The starting design is a 119-residue nanobody modelled against an HTH arsR-type domain-containing protein from Pseudomonadota.

Target sequence: MDSNLVVRALGALAHESRLAIFRALVVAGPEGMPAGEIAQQLGLSPSGLSFHLKDLSHAGLVNSEQKGRFIFYSANFDAMNGLLGFLTENCCAGADCSVQGASQCQGAKS

Starting nanobody: EVQLVESGGGLVQPGGSLTLSCAASGFSISTYGLAWYRQAPGKKRELVAGIETNGETGYMDSVKGRFTISRDNAKNSVYLQMNSLRAEDTAVYYCAAETYEYGEPVAYWGQGTLVTVSS

Modelled complex:
């Protein structure tokens, strides 16, 4: 993953609400969830959530798909795993730094 | 009676400024997220700016740096300062008080105020 993309992703996640949104979508899995459910679970206003989802989408962290009258949002697991891979690459001069997330994400496993 | 009443719209030249006001009556805005929407002729209503109860703001890309949303809970009002206006900002602007119920994201809408940007 390119370092410029990593910086944009980290910048988007450096906000309490955006981090919470992203984590909720990771928990929801590849099917994602509609915006109304995200806002209800996190206690966010509809307009605030809309702006946060736009920022996360622009950073490549979130995908959207229209399913009937609803738009479903999902985490981009390839971007998440790429970010984790970048951060843990060559850690401790090749020794294991005890980071487990990148290799254990269910969306990355086949 | 619950009302949101917008004011401050009008005709302005490109590059000019306007301040929109929205006064609430019949309820307190202090527990609501507030937003400004706009609808140009032949277009869908679109979110322009929002402000949370804690004062955090968001803006659509085309208005960032030109528009500023603010709230005054003591005056039960929300404002939109619009600077460097462009022809594409011409629309009816609506104030909204937001709550979160499934399928009903806006609790109250204003009646709208017309902004026309023309030379």
């Amino acid at each position: 993953m390119d370092s410029n993309l990593v910086v944009r992703a980290l910048g988007a996640l450096a906000h309490e609400s955006r981090l919470a949104i992203f984590r909720a979508l990771v928990v929801a899995g590849p099917e994602g969830m509609p915006a109304g459910e995200i806002a209800q679970q996190l206690g966010l206003s509809p307009s605030g959530l809309s702006f946060h989802l736009k920022d996360l989408s622009h950073a490549g962290l979130v995908n959207s798909e229209q399913k009937g009258r609803f738009i479903f949002y999902s985490a981009n697991f390839d971007a998440m795993n790429g970010l984790l891979g970048f951060l843990t690459e060559n850690c401790c001069a090749g020794a294991d730094c005890s980071v487990q997330g990148a290799s254990q994400c269910q969306g990355a496993k086949s | 009676e619950v009302q949101l009443v917008e004011s401050g719209g009008g005709l302005v030249q490109p590059g000019g400024s306007l301040t929109l006001s929205c006064a609430a009556s019949g309820f307190s805005i202090s527990t609501y997220g507030l937003a400004w929407y706009r609808q140009a002729p032949g277009k869908k209503r679109e979110l322009v700016a929002g402000i949370e109860t804690n004062g955090e703001t968001g803006y659509m890309d085309s208005v960032k740096g030109r528009f500023t949303i603010s709230r005054d809970n003591a005056k039960n009002s929300v404002y939109l300062q619009m600077n460097s206006l462009r022809a594409e900002d011409t629309a009816v602007y609506y104030c909204a008080a937001e709550t979160y119920e499934y399928g009903e994201p806006v609790a109250y809408w204003g009646q709208g105020t017309l902004v026309t940007v023309s030379s």

The binding effects described here, like the structures behind them, are computed rather than measured. Numbering runs sequentially along each chain, not by an antibody scheme.

The nanobody sits over the target's Ser45, Pro46 and Ser47, where a loop enters a helix. From CDR2, Glu52 hydrogen-bonds to target Ser45 and Glu56 to target His15. From CDR3, Glu98 hydrogen-bonds to target Ser47, while Tyr100 and Pro105 rest against target Pro46. In the framework, Leu47 leans on target Ser47 and Phe51, and Asp61 forms a salt bridge with target Lys54. Every change is made to the nanobody, starting from the best design so far.

## Round 1: Glu98Asp

Problem: What does Glu98Asp do in CDR3?

Solution: It is predicted to weaken binding greatly. Glu98 hydrogen-bonds to the backbone and side chain of target Ser47, whereas the variant has no reliable pose. The shorter acid may struggle to reach in this setting. The starting design stays.

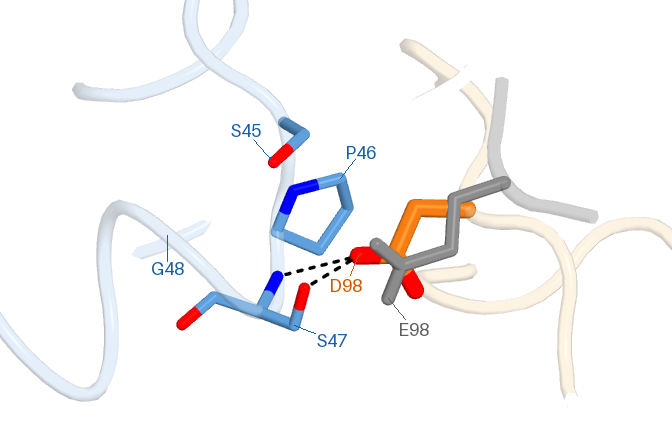
Glu98Asp near target Ser45 to Gly48, with the old side chain gray, the new one orange and target residues blue. Each close-up shows one of several predicted models, with close polar atoms joined by dashes; the text counts only contacts that most of the models share.

## Round 2: Gly58Tyr/Glu98Asp

Problem: What if a CDR2 change joins it, as Gly58Tyr/Glu98Asp?

Solution: The pair is predicted to strengthen binding and is carried forward. Gly58 only grazes target Phe51, but Tyr58 lies against target Gly48, Phe51 and His52 and hydrogen-bonds to the Gly48 backbone. The pose shifts, with Asp98 keeping the bonds to target Ser47 and framework Tyr37 adding its own. Since Glu98Asp alone is damaging, tyrosine makes the difference, probably by filling space that glycine leaves empty.

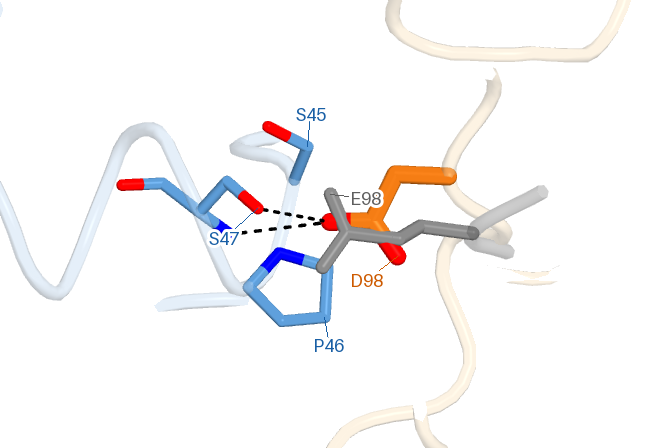
Glu98Asp beside target Ser45, Pro46 and Ser47.

## Round 3: Glu56Ile

Problem: How does Glu56Ile fare in CDR2?

Solution: It is predicted to be advantageous and is kept. In the shifted pose, Glu56 hydrogen-bonds to target Ser17 but sits near the similarly charged target Glu16. Isoleucine gives up those bonds and nestles against Glu16, plausibly replacing repulsion with packing.

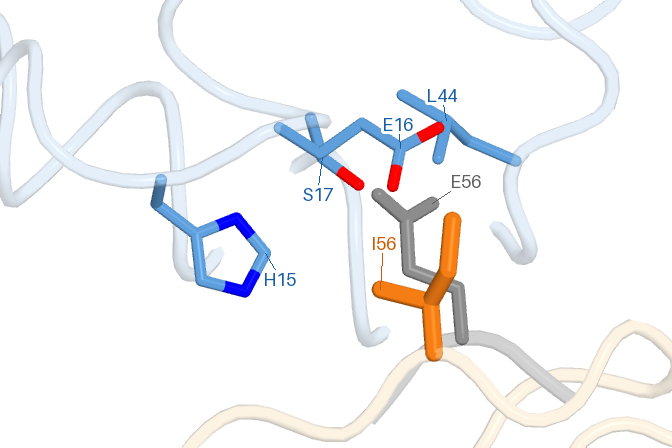
Glu56Ile with target His15, Glu16, Ser17 and Leu44.

## Round 4: Glu52Thr

Problem: What follows from Glu52Thr, also in CDR2?

Solution: Binding is predicted to weaken sharply. Glu52 hydrogen-bonds to the backbone and side chain of target Ser45, and the variant cannot be placed with confidence. Threonine may lack both the reach and the charge this spot needs.

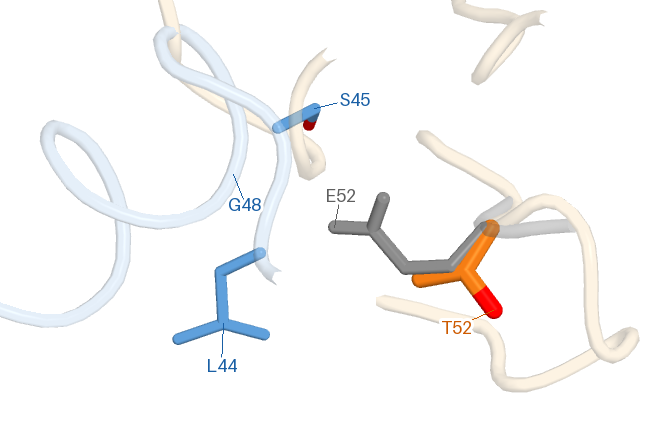
Glu52Thr laid onto the earlier pose, near target Leu44, Ser45 and Gly48.

## Round 5: Glu52Arg/Glu101Arg

Problem: What does reversing charges in CDR2 and CDR3 with Glu52Arg/Glu101Arg do?

Solution: It is predicted to be very damaging, leaving no dependable pose. Glu101 only brushes target Pro46, so losing Glu52's bonds to target Ser45 is the likelier cause, though neither change is tested alone.

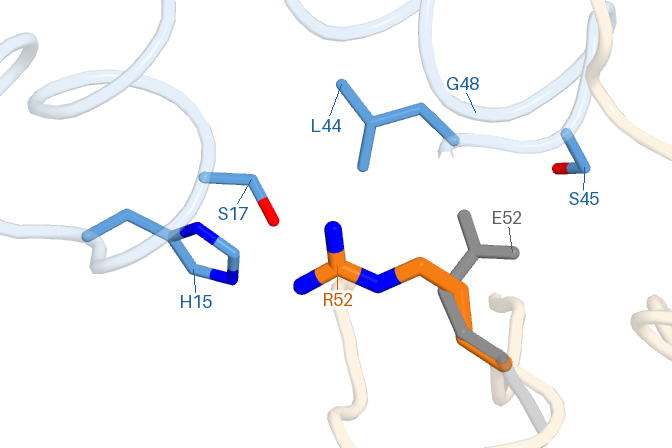
Glu52Arg laid onto the earlier pose, near target His15, Ser17 and Ser45.

## Round 6: Ile56Asn

Problem: How does the polar, uncharged option Ile56Asn compare?

Solution: It is predicted to weaken binding. Isoleucine's packing against target Glu16 gives way to glancing contact with Glu16 and Ser17. Both side chains are neutral, so isoleucine seems to offer more than the removal of a charge.

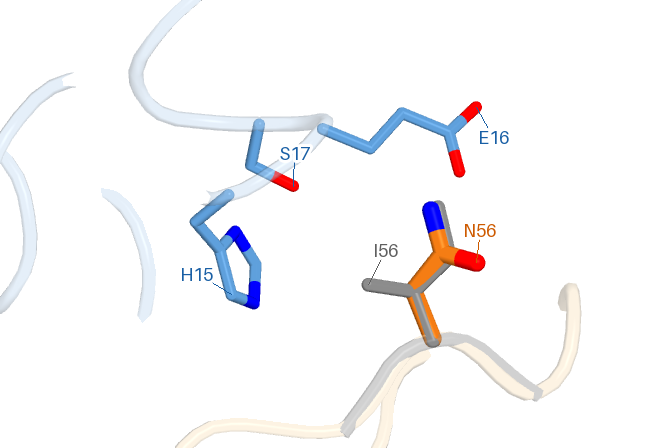
Ile56Asn beside target His15, Glu16 and Ser17.

## Round 7: Asp98Gln/Tyr100Thr

Problem: What happens with Asp98Gln/Tyr100Thr in CDR3?

Solution: The pair is predicted to weaken binding severely, and the pose becomes uncertain. It removes both the acid bonded to target Ser47 and the ring lying along target Gly43 to Ser45. Their effects cannot be separated.

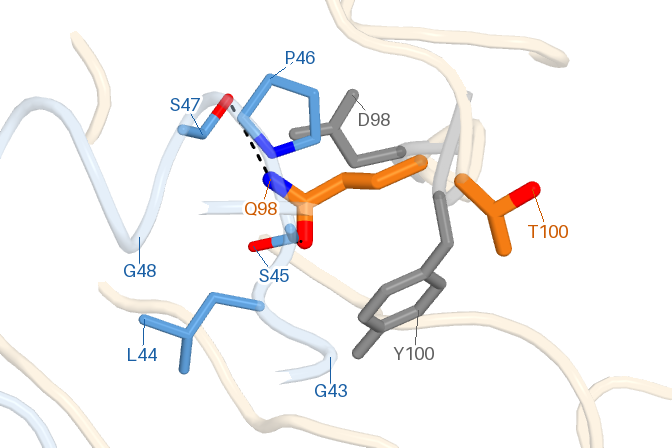
Asp98Gln/Tyr100Thr along target Gly43 to Gly48.

## Round 8: Tyr59Trp

Problem: Does enlarging a CDR2 ring with Tyr59Trp matter?

Solution: The change is predicted to be tolerated, without gain, so Tyr59 stays. Either ring hardly reaches target Phe51. Framework Lys64 no longer sits close to the positive target Arg18, but that brings no evident benefit.

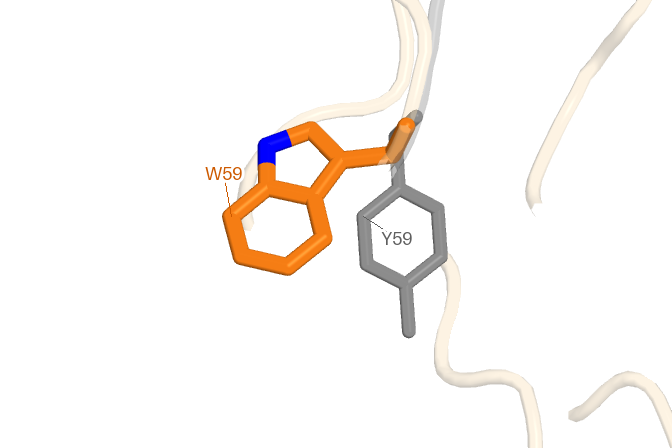
Tyr59Trp, with no target residue close enough to draw.

## Round 9: Asp98Glu

Problem: What does restoring the original acid with Asp98Glu do now?

Solution: Predicted binding is about the same, and Asp98 stays. Both acids touch target Pro46 and hydrogen-bond to target Ser47. Length matters less than in round 1, perhaps because Tyr58 now steadies the interface.

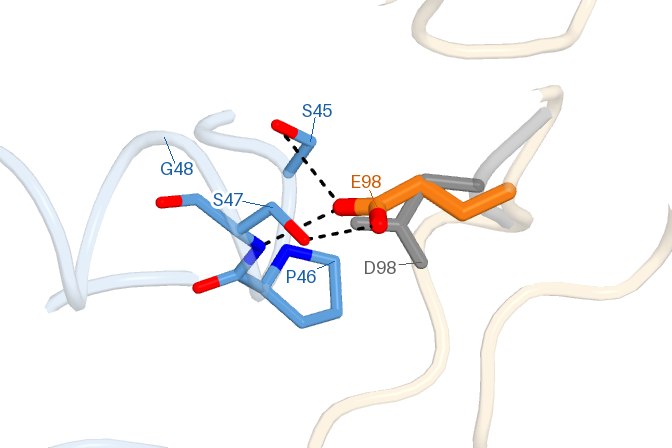
Asp98Glu near target Ser45 to Gly48.

## Round 10: Glu52Gln

Problem: How does trading acid for amide with Glu52Gln turn out?

Solution: It is predicted to be highly damaging, with no trustworthy pose. Glutamine matches glutamate's length and can still hydrogen-bond, which suggests that the contact with target Ser45 depends on the charged carboxylate itself.

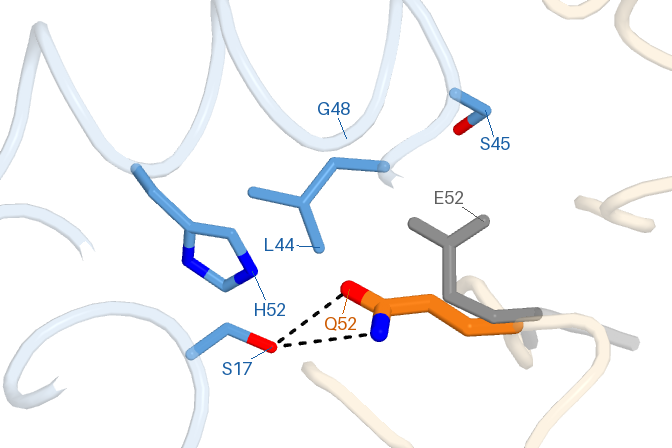
Glu52Gln with target Ser17, Leu44, Ser45, Gly48 and His52.

## Round 11: Tyr100His

Problem: What comes of a smaller CDR3 ring, Tyr100His?

Solution: It is predicted to be tolerated but is not adopted. Tyr100 lies along target Gly43 to Ser45, while histidine makes no lasting contact. The nanobody's Tyr102 gains a hydrogen bond to target Ser50, which may compensate.

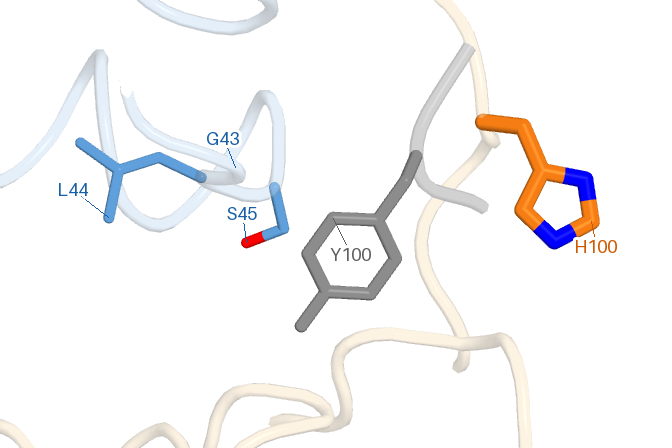
Tyr100His beside target Gly43, Leu44 and Ser45.

## Round 12: Tyr58His/Asp98Glu

Problem: How does Tyr58His/Asp98Glu affect the design?

Solution: It is predicted to weaken binding greatly, and no convincing pose emerges. Asp98Glu alone is tolerated, which points to Tyr58His. Histidine is probably too small to cover target Phe51 and His52 while bonding to the Gly48 backbone.

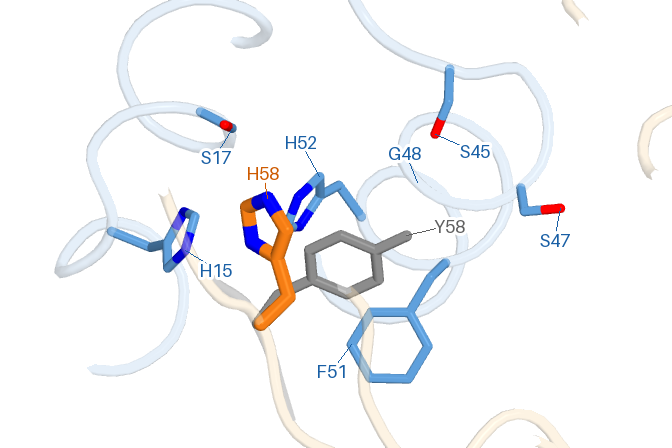
Tyr58His laid onto the earlier pose, near target Gly48, Phe51 and His52.

## Round 13: Asp98Lys

Problem: What does the charge reversal Asp98Lys do?

Solution: It is predicted to be severely damaging, leaving the pose unresolved. Backbone NH groups at the start of a helix, where target Ser47 sits, generally welcome an acid. Lysine cannot accept hydrogen bonds as aspartate does, a likely reason for the loss.

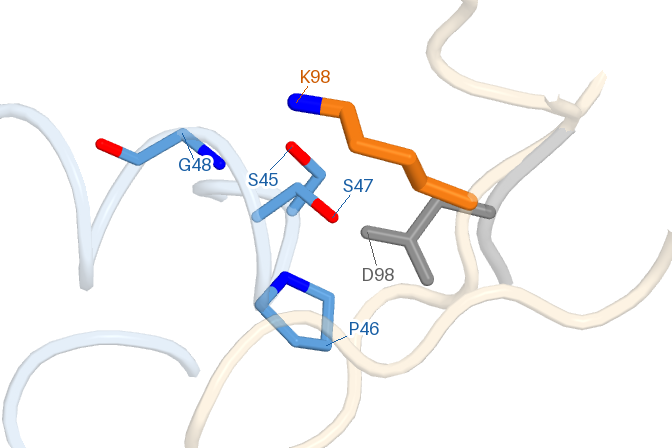
Asp98Lys laid onto the earlier pose, near target Ser45 to Gly48.

## Round 14: Tyr58Pro/Asp98Arg

Problem: Where does Tyr58Pro/Asp98Arg lead?

Solution: Binding is predicted to weaken drastically, without a reliable pose. Proline removes the ring against target Phe51 and constrains the backbone, while arginine replaces the acid at target Ser47. Either could be responsible.

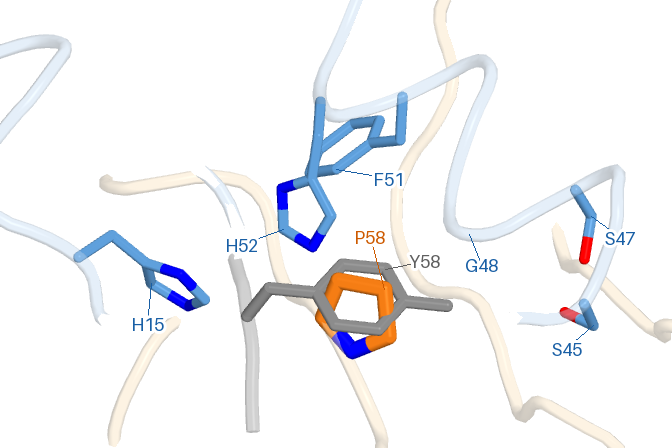
Tyr58Pro near target Gly48, Phe51 and His52.

## Round 15: Tyr58Ser/Tyr100Asn

Problem: What about the small polar residues of Tyr58Ser/Tyr100Asn?

Solution: They are predicted to be very damaging, and the nanobody's placement is uncertain. The rings facing target Phe51 and Leu44 both disappear. Rounds 11 and 12 make position 58 the stronger suspect, without settling it.

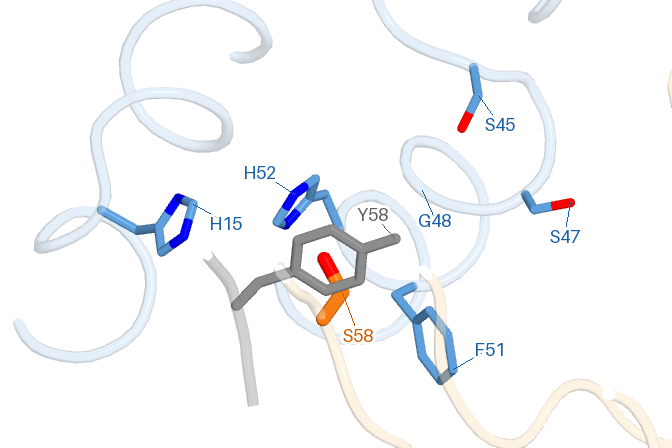
Tyr58Ser near target Gly48, Phe51 and His52.

## Round 16: Glu52Arg/Thr57Ile

Problem: How does the CDR2 pair Glu52Arg/Thr57Ile fare?

Solution: It is predicted to weaken binding sharply and gives no credible pose. Thr57 bonds to target His15 through its backbone, which isoleucine could in principle preserve. The missing acid at target Ser45 is the more plausible cause.

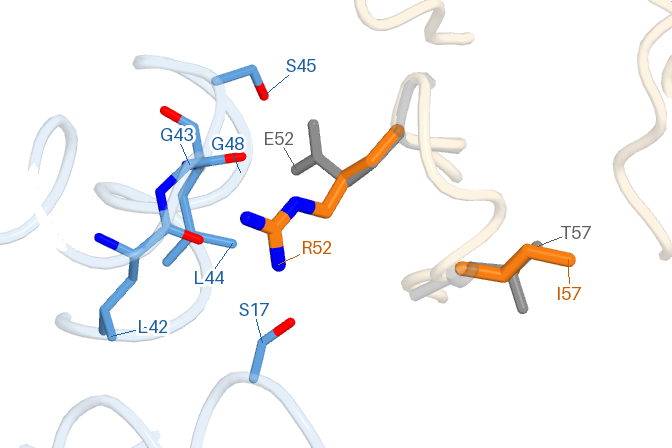
Glu52Arg/Thr57Ile laid onto the earlier pose, near target Ser17, Leu44 and Ser45.

## Round 17: Glu52Val/Asp98Lys

Problem: What is the effect of Glu52Val/Asp98Lys?

Solution: The combination is predicted to be highly damaging, with no settled pose. It removes the acids bonded to target Ser45 and Ser47. Asp98Lys already causes a large predicted loss alone, so valine's share is unknown.

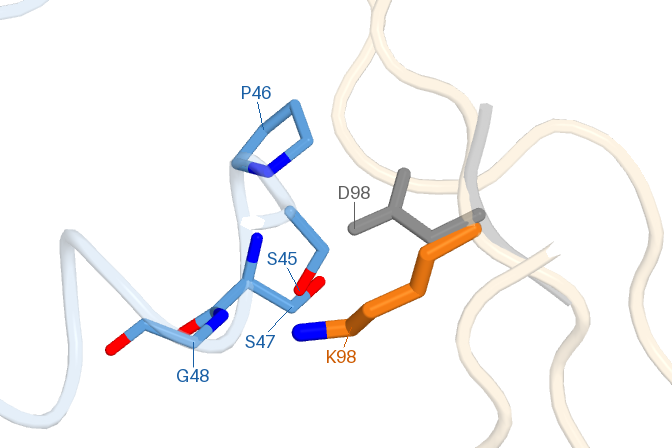
Asp98Lys laid onto the earlier pose, beside target Ser45 to Gly48.

## Round 18: Thr99Ser

Problem: Does trimming a CDR3 methyl group with Thr99Ser matter?

Solution: It is predicted to be neutral, and Thr99 stays. Threonine skims target Ser45 and Pro46, and serine skims only Pro46, so the methyl appears to contribute little.

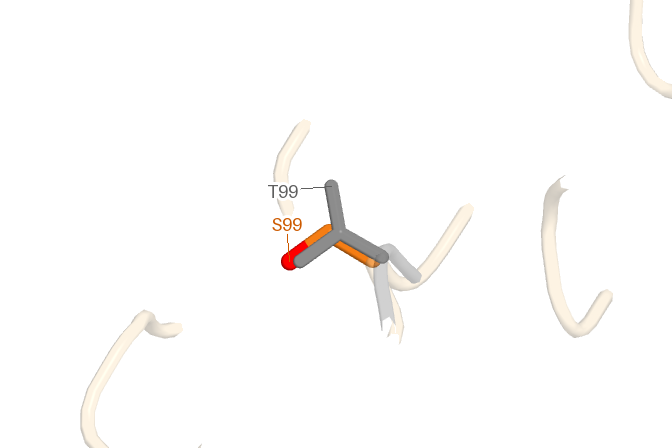
Thr99Ser, with no target residue close enough to draw.

## Round 19: Tyr102Arg

Problem: What does Tyr102Arg do in CDR3?

Solution: It is predicted to strengthen binding and is kept. Tyr102 rests on target Ala35 and Gly36, whereas arginine has no consistent target contact. Meanwhile, the nanobody's Tyr100 moves from target Gly43 and Leu44 to Ala39 and Pro46. The loop may settle better, but arginine's own contacts do not explain the gain.

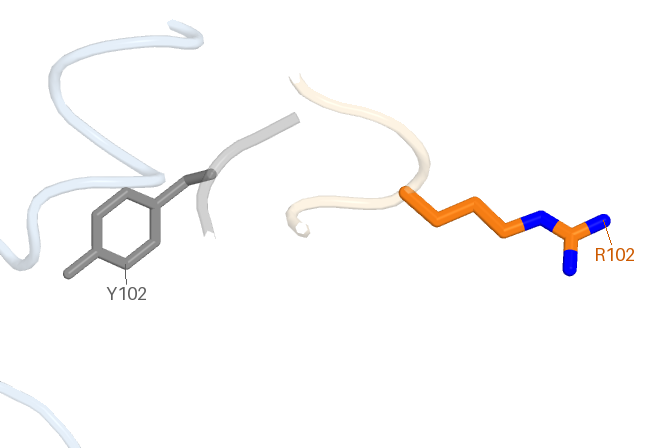
Tyr102Arg, with the old binder laid onto the new pose and no target residue close enough to draw.

## What this target wants

The best design overall carries Glu56Ile/Gly58Tyr/Glu98Asp/Tyr102Arg. It has a confidently modelled interface and is predicted to bind far better than the starting design.

Final nanobody: EVQLVESGGGLVQPGGSLTLSCAASGFSISTYGLAWYRQAPGKKRELVAGIETNGITYYMDSVKGRFTISRDNAKNSVYLQMNSLRAEDTAVYYCAADTYERGEPVAYWGQGTLVTVSS

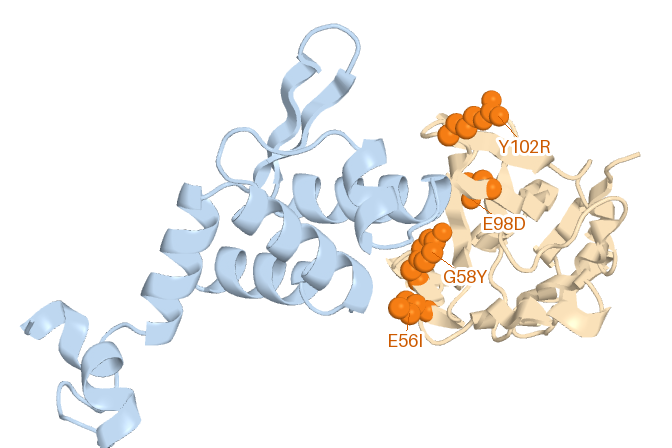
The final complex, with the target pale blue, the nanobody pale orange and side chains that differ from the start as orange spheres.

The predictions favor a pair of acids gripping the target's Ser45 to Ser47: glutamate at nanobody position 52, and aspartate or glutamate at 98, with aspartate succeeding only alongside Tyr58. That tyrosine covers target Gly48, Phe51 and His52 and bonds to the backbone there. At nanobody position 56, nonpolar isoleucine is preferred over an acid or a small amide beside target Glu16.

The nanobody's Tyr37, Leu47, Thr57, Tyr100 and Pro105 supply supporting contacts. There is some freedom for similar side chains at 59, 99 and 100, and arginine is favored over tyrosine at 102 for unclear reasons. Above all, the predictions argue against neutralizing or reversing either anchoring acid, or replacing Tyr58 with something smaller.